# Changing a minibinder against a TIGR03086 family protein

The target is a TIGR03086 family protein from Actinomycetota, possibly one domain of it: MFWYPFLVTSFTDPLHILDLAQTRAALAIASLDGEQLDLPTPCDAWSVRDVINKLIASTLLFASFGRREQGDPRLDLIHPKEMLGNDPLGAYSAAATSCRDAWRVPGALDGMATSTIGEAKAHSVLNARIFDTTILSWDITVATSLPCLVDAEQGTYVLRVAKALVPAVRSHNKERYKEPVAIKEDASILEQLIAVTGRDPQWKPKPT

The starting design is a 73-residue minibinder: DVELDEEEEAFLQFLSVMFGVDPNDPNKRRLVKEVEKDDRNGITDGDDDLSTPDGRFKAFLRRVIKFFKEGVL

Modelled complex:
Amino acid sequence: MFWYPFLVTSFTDPLHILDLAQTRAALAIASLDGEQLDLPTPCDAWSVRDVINKLIASTLLFASFGRREQGDPRLDLIHPKEMLGNDPLGAYSAAATSCRDAWRVPGALDGMATSTIGEAKAHSVLNARIFDTTILSWDITVATSLPCLVDAEQGTYVLRVAKALVPAVRSHNKERYKEPVAIKEDASILEQLIAVTGRDPQWKPKPT
Amino acid sequence: DVELDEEEEAFLQFLSVMFGVDPNDPNKRRLVKEVEKDDRNGITDGDDDLSTPDGRFKAFLRRVIKFFKEGVL
């Protein structure tokens, strides 16, 4: 009875947004020089290398959740293992392909999926992946003076997710996410998203 | 009729979005407040009675908070 046209106009395909997020993260990694891997990022104490290692590890973990599998319990998302080898793009692309394929299996977005915390709504698990990929890709681009490719479509989607997730995570881990940063009234969607995480949208690498 | 502060409401909203917890359930709201108070006081291991739904829900809440502290997201 309540399947109105308004629901159709508010639907955004999360698998499309995942593809945008993973493609743009891959482009950021593809644009790096090896020398940039040791640059600092907005994540305290994390280099670009550390961010990419976390991105790969969490991508593999969430691929397993799409398959309704318990992820590797020894993954350390605080102190990620070296996963880049000699080919950071190749390492990330393999993880991203695995995650894309897992969540495109028919029924993957139905009902409840496996998560680290227990069974969770499948759409929400995927949205957490999309959020994490988007934020970490920004960390890489800002640290390496590359343009961030997150557009209004991806940014609007992820901002909605961030508003639902970040306040809860921040209240229990203030080192990971900080109080939202004040922004101008006409701030872009990307600036709004970055500010919600407590990151400075104007963050720049320190001069040598 | 339990009033939740801003952080407790955020946690409940997260539980609703991720796990389908009813944010208006008075019992769930009370248990969230109880577990969040324990966490702020450094109590991370409650006397949760896993034979009861309330005890299982509290144990679940403590697990979620633990994973936040461990950087899952």

All structures and effects described here are a model's predictions, plausible but unverified by experiment.

The binder rests mainly on its first and third helices. In helix 1, F14, M18 and F19 lie against a largely nonpolar target surface that includes I117, A120, L165 and A168, while V17 and M18 make backbone hydrogen bonds to target S124 and K121, respectively. Target H172 meets I65 and F68 from helix 3 and hydrogen-bonds with E36 from helix 2. Each mutant is built on the best design so far, called the reference, and compared with it.

1. The first mutant combines A10M and E36Q. A10 sits against target P167, and E36 bonds to target H172. Relative to the reference, this mutant is predicted to bind worse. The model cannot place it reliably. Methionine may be too large beside the proline, but the two changes cannot be judged separately.

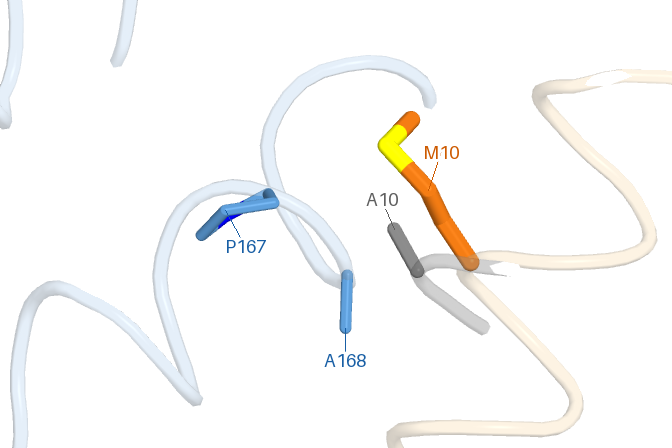
A10M near target P167 and A168, with the old side chain gray, the new one orange and target residues blue. Throughout, dashed lines are the polar contacts of just the one model drawn; a bond that most other predictions lack is treated as absent in the text.

2. Next come E7D and F14R. E7 touches target S171 and forms a salt bridge with target K174, while F14 covers target L165 and A168. Set against the reference, the mutant is predicted to bind far more weakly. No dependable pose emerges. Arginine would put a charge on a nonpolar patch, and the shorter aspartate may not reach the lysine.

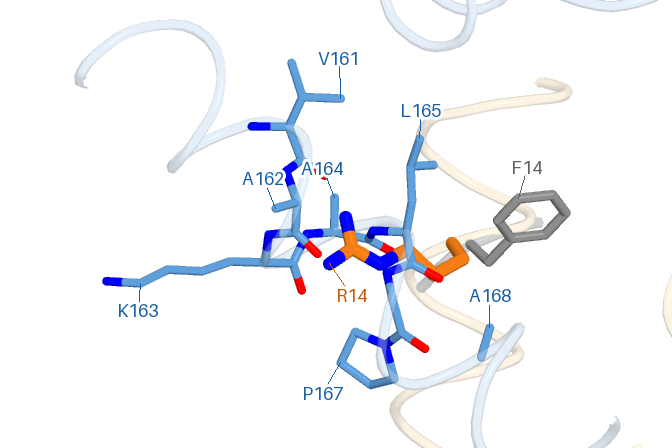
F14R laid onto the reference pose, near target A164, L165 and A168.

3. F14Y and M18R alter two neighbors on target L165, with M18 also touching target S124 and V125. Together they lower predicted affinity sharply. The binder's position becomes uncertain, perhaps because a hydroxyl and a charge are costly to bury here.

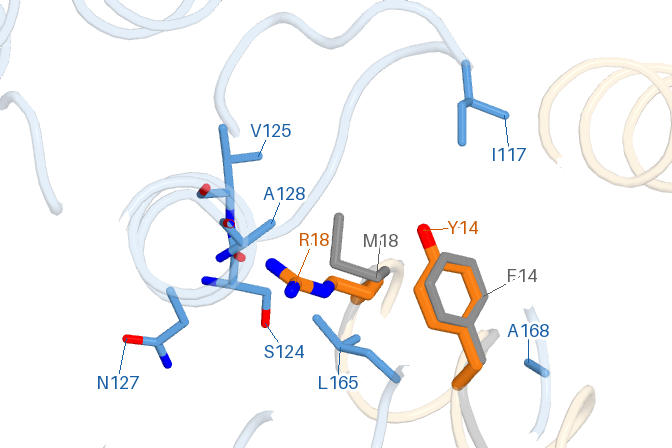
M18R and F14Y laid onto the reference pose, near target S124, V125, L165 and A168.

4. In helix 3, R63L and K69M replace residues that only graze the target, R63 at I117 and K69 at H172 and N173. Compared with the reference, this mutant is expected to bind far worse. There is no reliable pose, and such slight original contacts do not explain the loss.

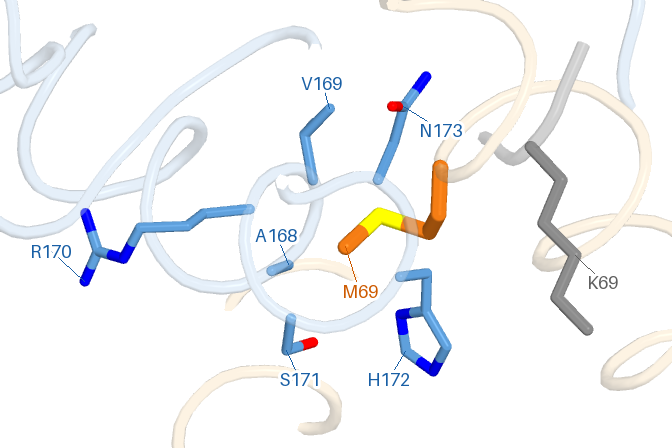
K69M laid onto the reference pose, near target H172 and N173.

5. F14M and F19R replace the rings on target L165 and A168 and on target I117, E119 and A120. The mutant comes out much weaker than the reference in predicted binding. It finds no convincing placement, plausibly because two broad nonpolar contacts are disrupted at once.

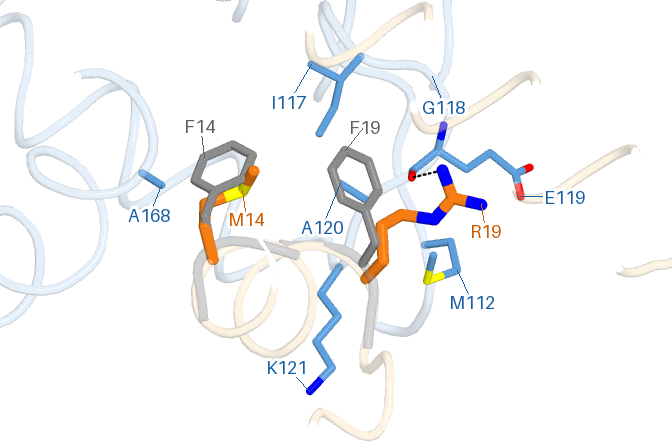
F19R and F14M near target I117, E119, A120 and A168.

6. E36Q returns, now with F60L. E36 bonds to target H172, and F60 just brushes target I117. The effect is a large rise in predicted affinity, and this mutant becomes the reference. Q36 keeps the hydrogen bond and L60 remains peripheral, but the binder shifts and K69 gains a backbone hydrogen bond to target N173. Better seating may explain the gain, though neither change can take sole credit. The result also casts suspicion on A10M in the first mutant.

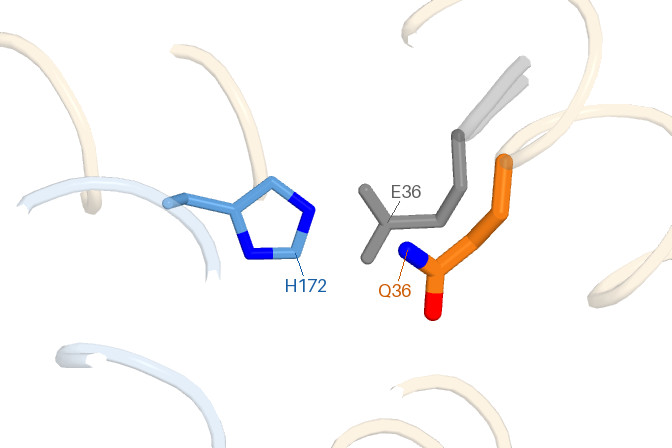
E36Q beside target H172.

7. Q13R and R63P alter two marginal contacts, Q13 with target K163 and A164, and R63 with target I117. Relative to the new reference, the mutant is predicted to bind far worse. Its pose is unresolved. Proline may break helix 3, and arginine may be repelled by target K163.

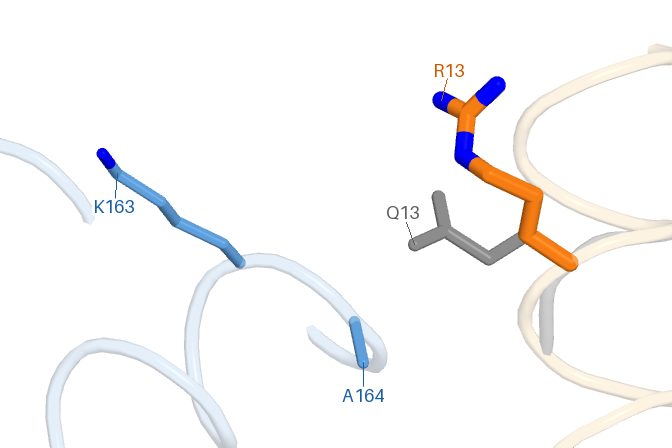
Q13R laid onto the reference pose, near target K163 and A164.

8. This mutant carries V17F and V72I. V17 bonds to target S124 and touches target L165, while V72, in the terminal loop, touches target L77 and I78. Mutant and reference are predicted to bind about equally, so the reference stays. F17 keeps its bond and adds packing against target S124 and A164, and I72 moves to target T116. More contact at position 17 brings no evident net benefit.

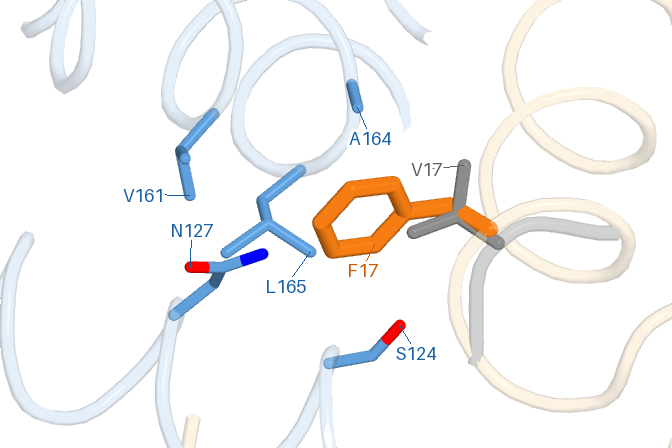
V17F near target S124, A164 and L165.

9. Q13E is paired with M18V. Q13 skims target K163 and A164, and M18 lies against target S124 and L165. These changes leave predicted affinity about unchanged and are not kept. V18 retains the backbone bond to target K121 but loses the packing, while E13 settles against target A164. A smaller nonpolar residue may suffice at position 18, or glutamate may offset its cost.

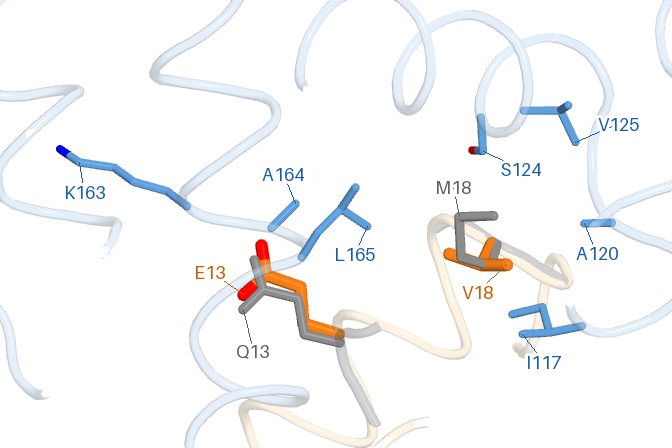
M18V and Q13E near target S124, K163, A164 and L165.

10. M18D replaces the same methionine, and V64S replaces a valine now only just reaching target I117. Against the reference, the mutant is expected to bind far worse. No trustworthy pose results. Burying aspartate near target L165 is a likely penalty, and serine may also destabilize helix 3.

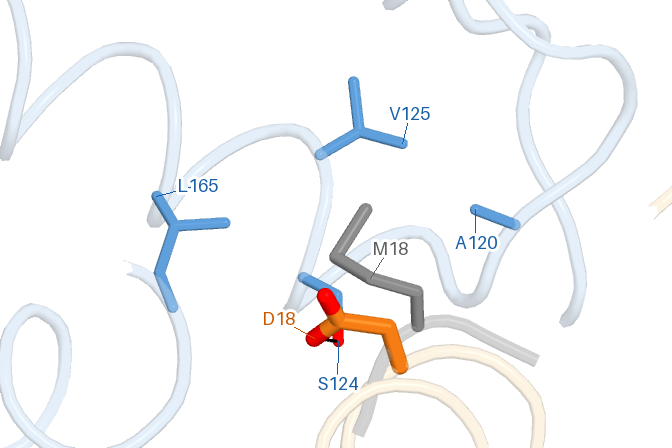
M18D near target S124, V125 and L165.

11. A10I and M18T place branched side chains where alanine meets target P167 and methionine meets target S124 and L165. The mutant is expected to bind more weakly than the reference. I10 reaches target A168 as well, and T18 keeps target K121 and S124 but loses L165. New contacts elsewhere, including F11 on target H172, do not compensate. Side chains branched next to the backbone may suit this helix less well, and threonine adds polarity that valine did not.

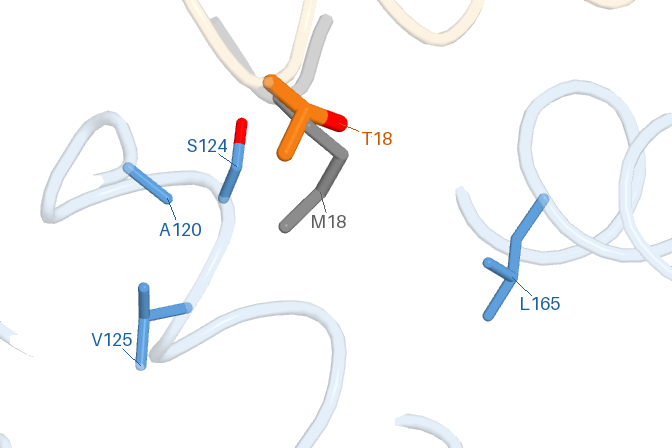
M18T near target A120, S124 and L165.

12. A10K and K69L change the alanine on target P167 and the lysine with a backbone bond to target N173. They reduce predicted affinity greatly, and the model settles on no clear pose. Leucine could in principle keep a backbone bond, so crowding at position 10 is a reasonable suspect: all three larger residues there accompany losses.

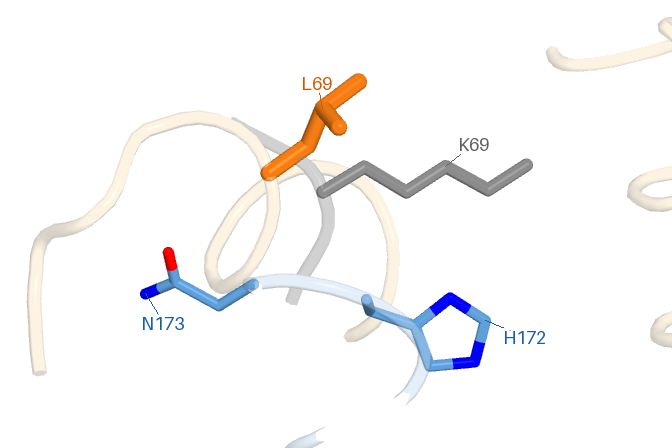
K69L near target H172 and N173.

13. T44N comes with F68L. T44 lies in a loop without lasting target contact, whereas F68 touches target A168, V169 and H172 and makes a backbone bond to target N173. Relative to the reference, this mutant is predicted to bind better, and both changes are carried forward. N44 still makes no steady contact, and L68 keeps only target H172. However, F11 and K69 now also press against that histidine, and V72 gains a backbone bond to target T116. The smaller leucine may let its neighbors close in, although T44N could contribute.

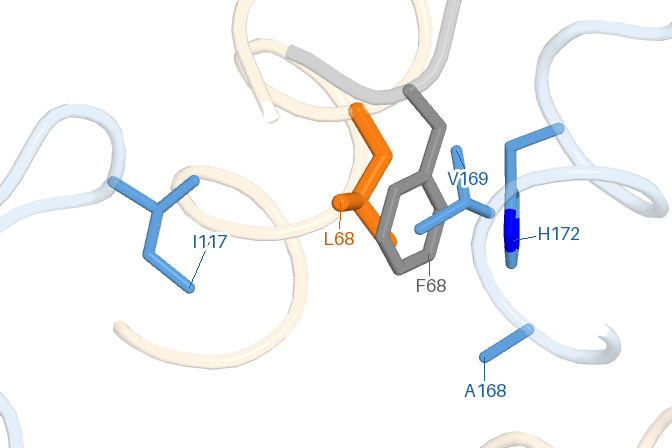
F68L near target A168, V169 and H172.

14. F14L and F19L make the same substitution in helix 1. F14 now touches target I117, L165 and A168, and F19 touches target I117, E119 and A120. Next to the reference, the mutant is predicted to bind far more weakly. Both leucines lose target I117, and L19 also loses target E119. Nonpolar character alone seems insufficient without the reach of at least one ring.

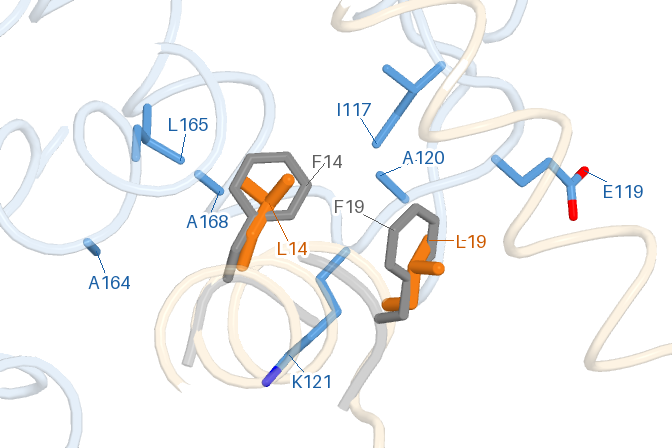
F14L and F19L near target I117, E119, A120, L165 and A168.

15. V17F reappears, with Q36L. V17 bonds to target S124, and Q36 to target H172. The combination lowers modelled affinity steeply. F17 gains packing, but the leucine side chain cannot hydrogen-bond and scarcely reaches the histidine. The binder shifts: F11 and I65 leave target H172 and F67 leaves target I117, while D39 and D54 form new bonds to target H172 and N173. Since V17F was tolerated in mutant 8, Q36L is the likelier cause.

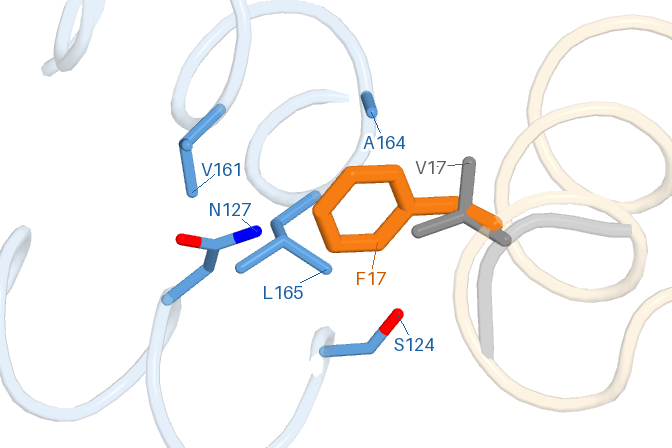
V17F near target S124, V161, A164 and L165.

16. L68F is combined with V72L. L68 touches target H172, and V72 both touches and bonds to target T116. Relative to the reference, this mutant is expected to bind worse. F68 regains its earlier contacts and F67 picks up target T116, but K69 stops packing against target H172, and L72 trades target T116 for I78. This fits a preference for leucine at position 68, though V72L may share the blame.

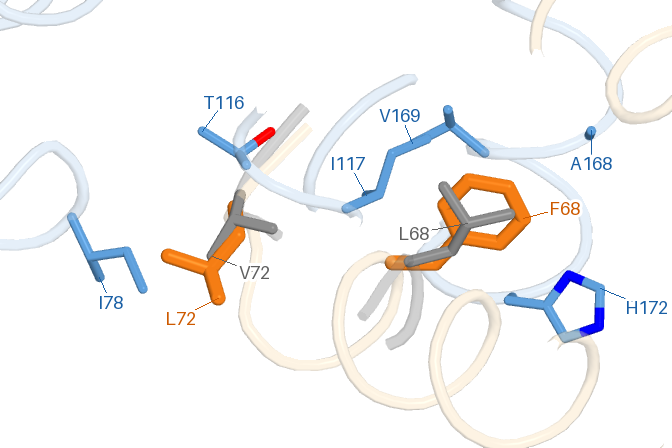
L68F and V72L near target I78, T116, A168, V169 and H172.

The best design is mutant 13, which carries E36Q, T44N, F60L and F68L and is predicted to bind far better than the start.

Its sequence is: DVELDEEEEAFLQFLSVMFGVDPNDPNKRRLVKEVQKDDRNGINDGDDDLSTPDGRFKALLRRVIKFLKEGVL

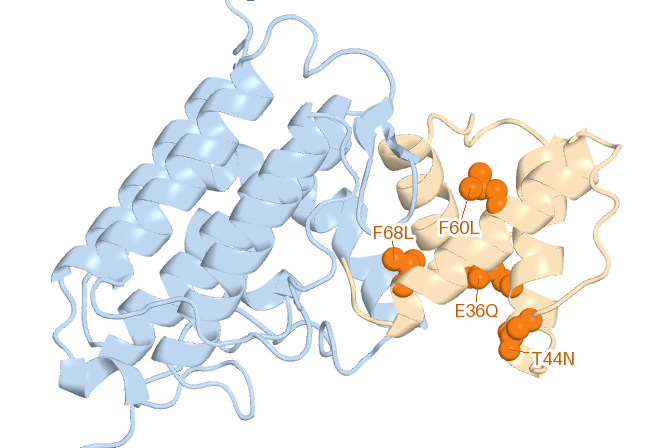
The final complex, with the target pale blue, the binder pale orange and side chains that differ from the start as orange spheres.

The predictions favor a binder that holds two parts of this target, although the paired changes make each single-position preference an inference. The nonpolar surface around target I117, L165 and A168 is best served by phenylalanines at binder positions 14 and 19, a nonpolar residue such as methionine at 18, and a small alanine at 10, facing target P167. Target H172 is best served by a hydrogen-bonding side chain such as glutamine at binder position 36, with packing from F11, I65, L68 and K69. Backbone bonds from binder positions 17, 18, 69, 72 and 73 complete the interface.

The predictions disfavor charges at binder positions 14, 18 and 19, bulk at 10, a purely nonpolar residue at 36 and proline within helix 3. They favor a good fit of the whole binder over extra contacts from any one side chain.